Editing a nanobody against a bacteriocin immunity protein

The starting design was a 117-residue nanobody seated against a helical stretch of a bacteriocin immunity protein from Ligilactobacillus equi.

Target: MKHEERLAELNNKLGAFYEALDNETAQALVREAYYQINQGSPQANYHAIPQAMQELKRGLGTLSMRRANYLTGQSALLWRELEPYTRQSFLQNIGLARGYFG

Starting nanobody: EVQLVESGGGLVQPGGSLRLSCAASGGTISDNTMGWFRQAPGKEREFVAAIYSRIDLTAYADSVKGRFTISADNSKNTAYLQMNSLKPEDTAVYYCAKESNYGRYDWGQGTLVTVSS

Modelled complex:
């Protein structure tokens, strides 16, 4: 029921974040996450979301290890909105990942 | 709980090579960004190299690019730093780091590299 609404919200946040970045490597990480999340059926997207968001988080972490405070201004604010989607418990609570409670 | 143990440091002449290892326990390096930092006497710790092996992403400090190579062997849960064409200014204690959360790192004990004739 709410899966498509929640996915649309995530996709909108990814798009806004993409546009706020001025680094091609970071933009490529976001584009790859968007691709993984939106390929195929809703069921395929549902299973891909946790892994895609983890890869995005870790990729950005690699860039920030070289330069602390890598994200600034608008990109930092938008990442704060995306960070919860990198947590399995959050994804489960909003219906974008499966929980153990069936 | 993650433990990082560096090894491979030592005394080497300028132009020589060393390979540092960072063996991880209590966590999986393939799921995390791994990095190397170094600290020379009287100086602040500085970034050397980082890798996120799941997507083959690497980053290097400008001072080591082309001379150092970071890699990972996920089957051994070990990250490596291959250091070639070593210079006296590379003398430092080298620390392995693992990013556990954004902006949070677990650190190894360090291994000393001395480049001197």

Numbering is sequential along each chain, not an antibody scheme. In CDR1, D31, N32 and T33 hydrogen-bonded to target R58, and T33 also to target T62. CDR2 covered target E55, R58, G59 and T62, while CDR3 reached target G61 and S64. Binder F37, F47, A50 and Y105 gathered around target M65. All structures and binding outcomes here were computed, not measured.

Trial 1. I55→V, A59→G and S100→R together gave a large predicted loss. Binder I55 had rested on target E55, while the other two only grazed target R66 and R58, respectively. The variant could not be placed reliably, so no new contacts explained the result. An arginine near target R58 may have been repelled.

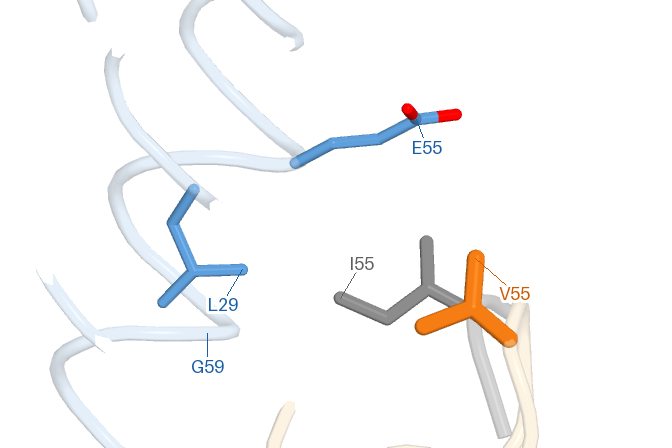
I55→V overlaid on the earlier pose near target L29, E55 and G59, with the old side chain gray, the new one orange and the target blue. These views use one predicted model apiece and draw its polar contacts as dashes; the discussion ignores those that don't recur across predictions.

Trial 2. With T33→Y and Y102→F, the design came out far behind in the prediction. Binder T33 had fitted against target R58, T62 and M65, and Y102 against target S64. No dependable pose emerged. A tyrosine ring may have been too big for position 33, though the hydroxyl removed at 102 could also have mattered.

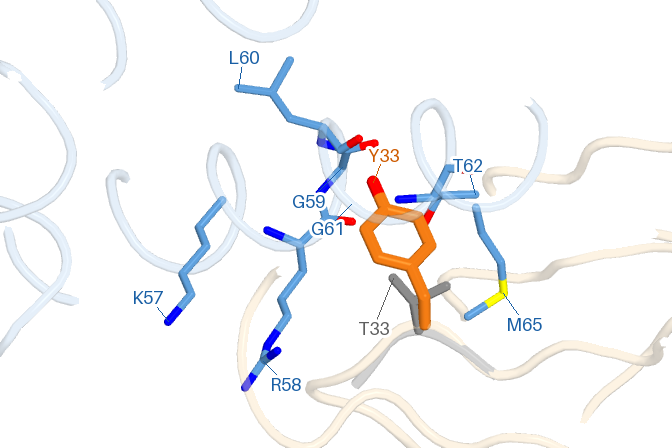
T33→Y on the earlier pose, near target R58, T62 and M65.

Trial 3. The predicted effect of Y52→R and S100→V was strongly negative. The ring of binder Y52 had lain against target E55 and R58. Arginine might have paired with the glutamate, but it also put a positive charge beside target R58. The binding mode became uncertain, leaving this an inference.

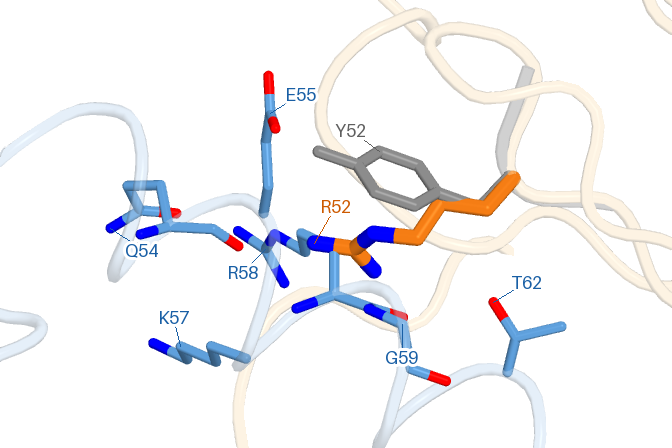
Y52→R on the earlier pose, beside target E55 and R58.

Trial 4. G35→T with S100→R scored far below the running best and yielded no trustworthy complex. Binder G35, in CDR1, had only brushed target M65. Having no side chain, it may have left room for the methionine, although S100→R could equally have caused the loss.

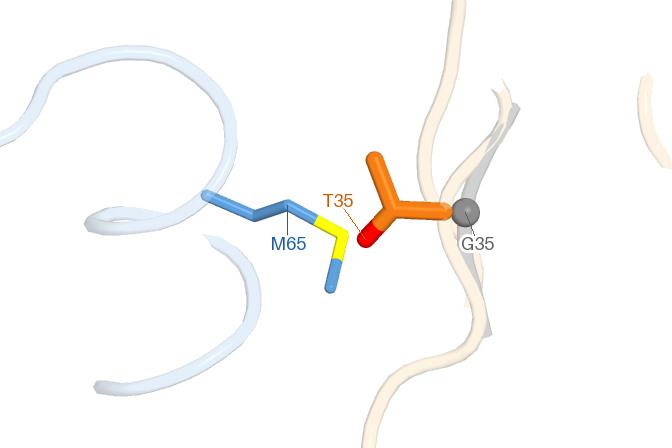
G35→T on the earlier pose, next to target M65.

Trial 5. G35→S, Y52→S and S100→D were predicted to bind much worse. Aspartate might have suited nearby target R58, but the variant also lost the ring at binder 52 and added a side chain facing target M65. Without a settled pose, these effects could not be separated.

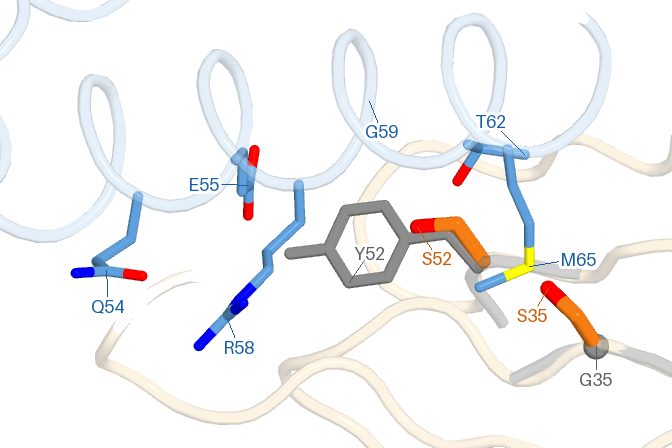
Y52→S and G35→S on the earlier pose, with target E55, R58 and M65.

Trial 6. A59→I alone produced a predicted gain and became the running best. In CDR2, alanine had scarcely reached target R66, whereas isoleucine packed against target T62 and L63. Binder Y52 also picked up target G59, and binder Y60 formed a backbone hydrogen bond to target R66. The branched hydrophobic side chain probably filled unused space against the helix.

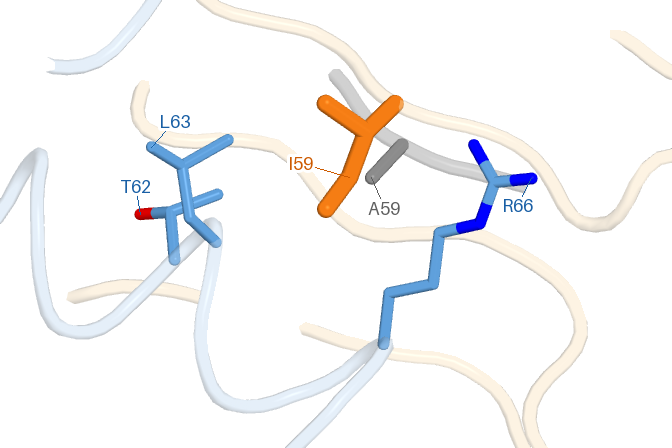
A59→I with target T62, L63 and R66.

Trial 7. T33→P and I55→V came out ahead in the prediction, and both were carried forward. Binder P33 gave up threonine's hydrogen bonds and its contact with target M65, but lay against target R58 and T62. Binder V55 kept target E55 and added L29. Proline's compact ring may have fitted snugly or stiffened CDR1, though neither edit was tested alone. Valine had also appeared in trial 1, so it was evidently tolerable in some settings.

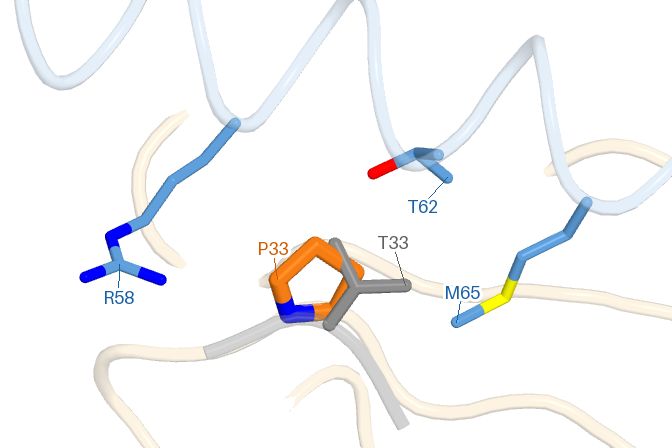
T33→P with target R58, T62 and M65.

Trial 8. A large predicted loss followed P33→Y and L57→I. Binder P33 had contacted target R58 and T62, and binder L57 had covered target G59 and T62. As in trial 2, a variant with tyrosine at 33 had no reliable pose. That suggested crowding, although isoleucine's different branching may have contributed.

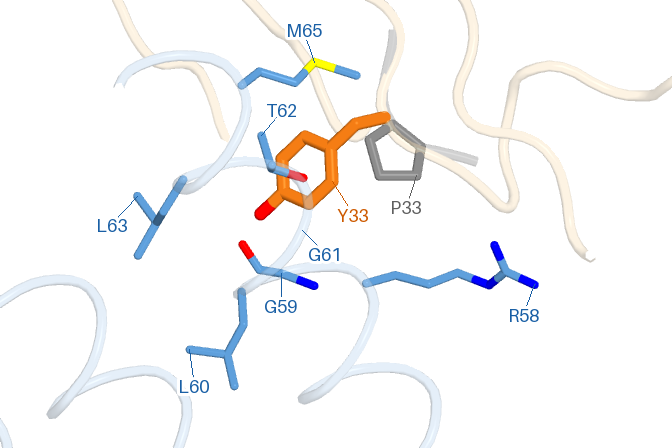
P33→Y on the earlier pose, near target R58, G59 and T62.

Trial 9. S53→A, E99→Q and N101→D scored above the running best, and all three were kept. In CDR3, E99 had only skimmed the target, but Q99 packed on target G61 and hydrogen-bonded to its backbone and to target S64. An amide can donate hydrogen bonds that a carboxylate cannot. Binder D101 formed a salt bridge with target K57, where asparagine had made no lasting contact. Binder R54 settled against target E55, while position 53 had no consistent contact before or after. The new polar pairings were a plausible, but not isolated, source of the gain.

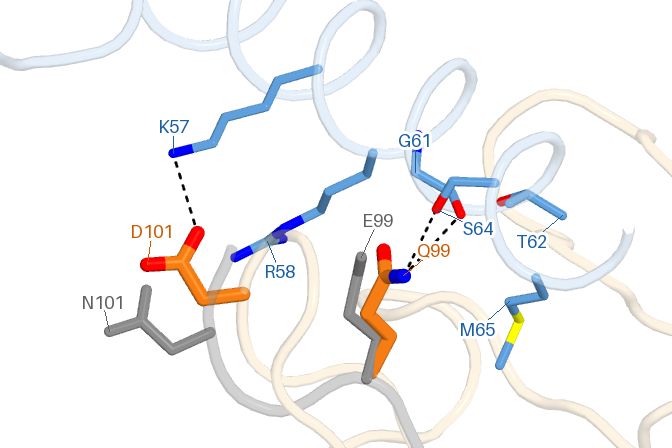
E99→Q and N101→D with target K57, G61 and S64.

Trial 10. For P33→Y, R54→K and Y102→F, the predicted effect was sharply negative, with no credible placement on the target. Binder R54 had leaned on target E55, and Y102 on target G61 and S64. Both replacements were conservative, which pointed again to bulk at 33, though Y102→F had also been present in trial 2.

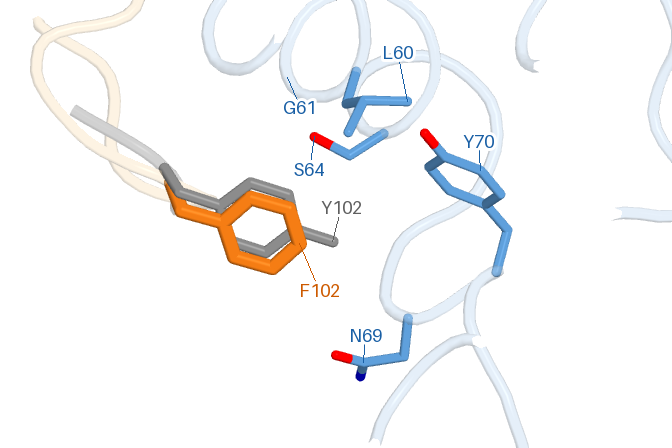
Y102→F on the earlier pose, near target G61 and S64.

Trial 11. L57→Y and Y102→R came out behind in the prediction. Binder Y57 kept target G59 and T62 and added T25, L29 and L63, but R102 lost the ring's hold on target G61 and S64. Binder Y52 traded packing on target G59 and T62 for a hydrogen bond to target E55, which binder V55 no longer touched. Binder D101 gained a backbone hydrogen bond to target K57 and a salt bridge with target R58. The additions apparently did not repay the lost packing.

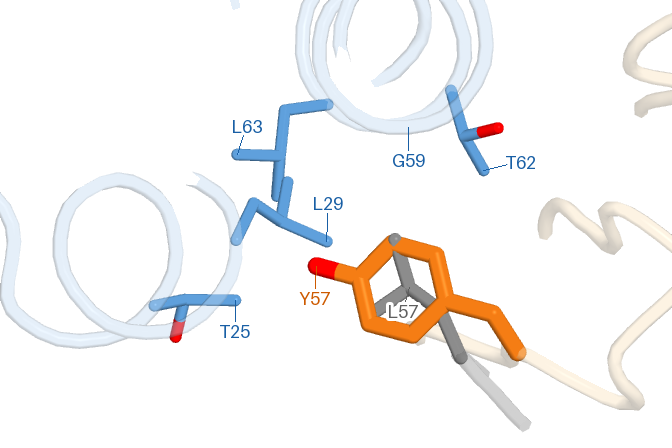
L57→Y with target T25, L29, G59, T62 and L63.

Trial 12. D31→R, Y52→K and A97→L brought a steep predicted loss. Binder D31 had made a backbone hydrogen bond to target R58, Y52 had spanned target E55 to T62, and A97 had grazed target M65. No pose was convincing, but two new positive charges near target R58 and the missing ring were plausible causes.

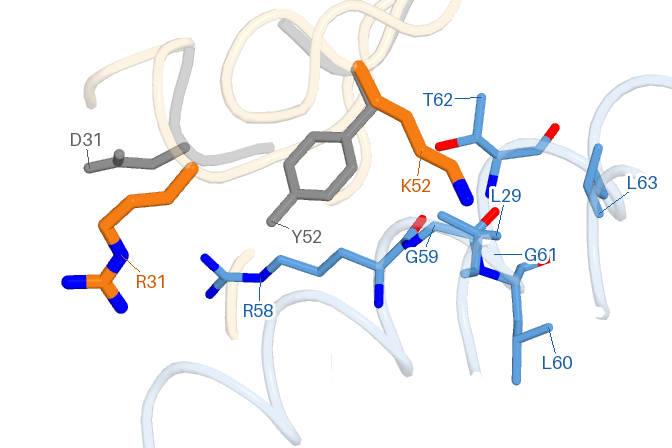
Y52→K and D31→R on the earlier pose, near target R58, G59 and T62.

Trial 13. G35→Y, V55→T and Y105→E were predicted to bind far worse, and the complex was left undefined. Binder G35 and Y105 had both bordered target M65, and V55 had touched target E55. Crowding the methionine on one side while swapping a ring for a charge on the other may have spoiled its hydrophobic surroundings.

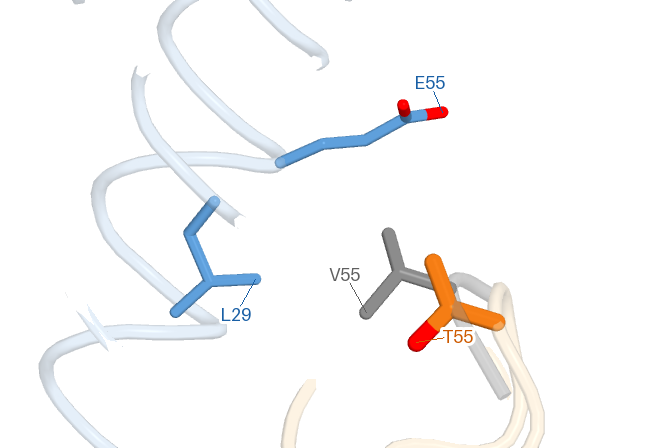
V55→T on the earlier pose, beside target L29 and E55.

Trial 14. I59→Y by itself scored far below the running best. Tyrosine kept isoleucine's contacts with target T62, L63 and R66 and added T25. Binder Y102 also reached target L60, and binder Y105 hydrogen-bonded to target S64. However, binder Q99 lost its hydrogen bonds to target G61 and S64, and binder V55 left target E55. The larger ring probably shifted the nanobody's seating.

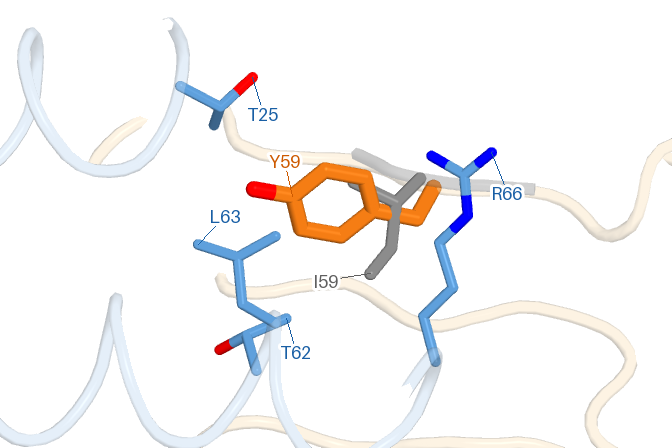
I59→Y with target T25, T62, L63 and R66.

Trial 15. The combination of D31→S, G35→R and D101→Q gave a heavy predicted loss. It removed the acid bonded through its backbone to target R58, took away the charge paired with target K57, and put a long cation by target M65. Any of these could have hurt, and the pose was too uncertain to say which.

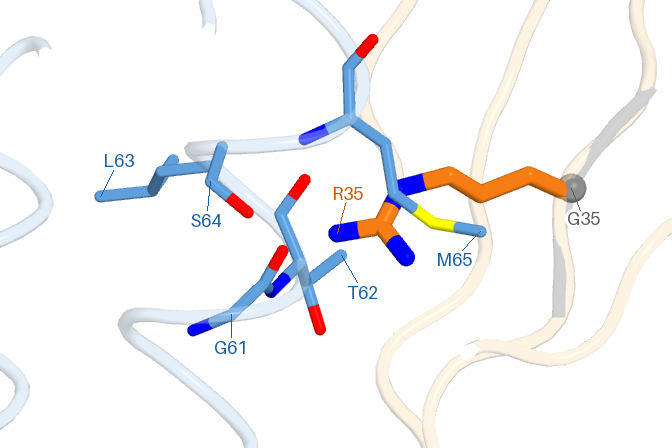
G35→R on the earlier pose, near target T62 and M65.

Trial 16. A50→P, I59→G and Y105→Q fell far behind in the prediction, with no secure binding mode. Binder A50 and Y105 had packed on target M65, and glycine erased the side chain covering target T62, L63 and R66. Proline may also have distorted the strand at 50.

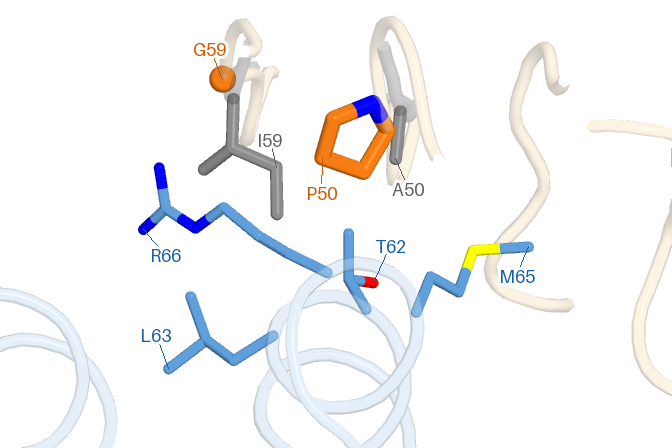
I59→G and A50→P on the earlier pose, with target T62, L63, M65 and R66.

The overall best came from trial 9 and carried T33→P, S53→A, I55→V, A59→I, E99→Q and N101→D. It had a confidently modelled interface and was predicted to bind far better than the start.

Final nanobody: EVQLVESGGGLVQPGGSLRLSCAASGGTISDNPMGWFRQAPGKEREFVAAIYARVDLTIYADSVKGRFTISADNSKNTAYLQMNSLKPEDTAVYYCAKQSDYGRYDWGQGTLVTVSS

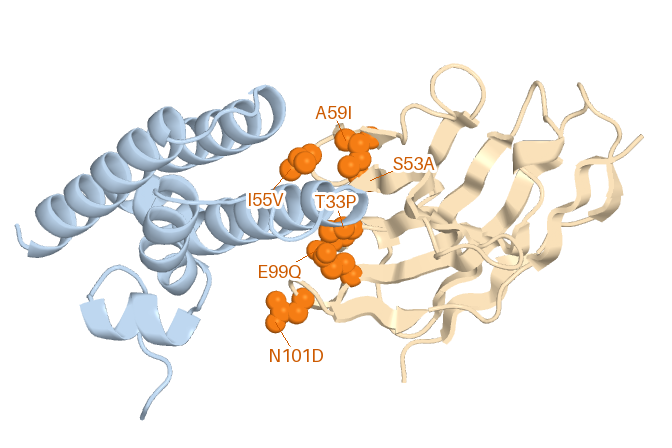
The final complex, with the target pale blue, the binder pale orange and side chains that differ from the start as orange spheres.

The predictions favored a close fit along the target helix from E55 to R66. The clearest preference was a medium, branched hydrophobe at binder 59 against target T62 and L63, where isoleucine beat both alanine and tyrosine. The best design also had compact residues at binder 33 and 55, leucine at 57 and rings at 52 and 102. Binder F37, F47, A50 and Y105 surrounded target M65. An amide at binder 99 for target G61 and S64 and an acid at 101 for target K57 were favored as part of a group.

The predictions argued against tyrosine at binder 59 and, on evidence from combined edits only, against tyrosine at 33, any side chain at 35, replacing Y52, Y102 or Y105, and adding positive charge near target R58. Extra contacts were not favored when they came at the cost of those already in place.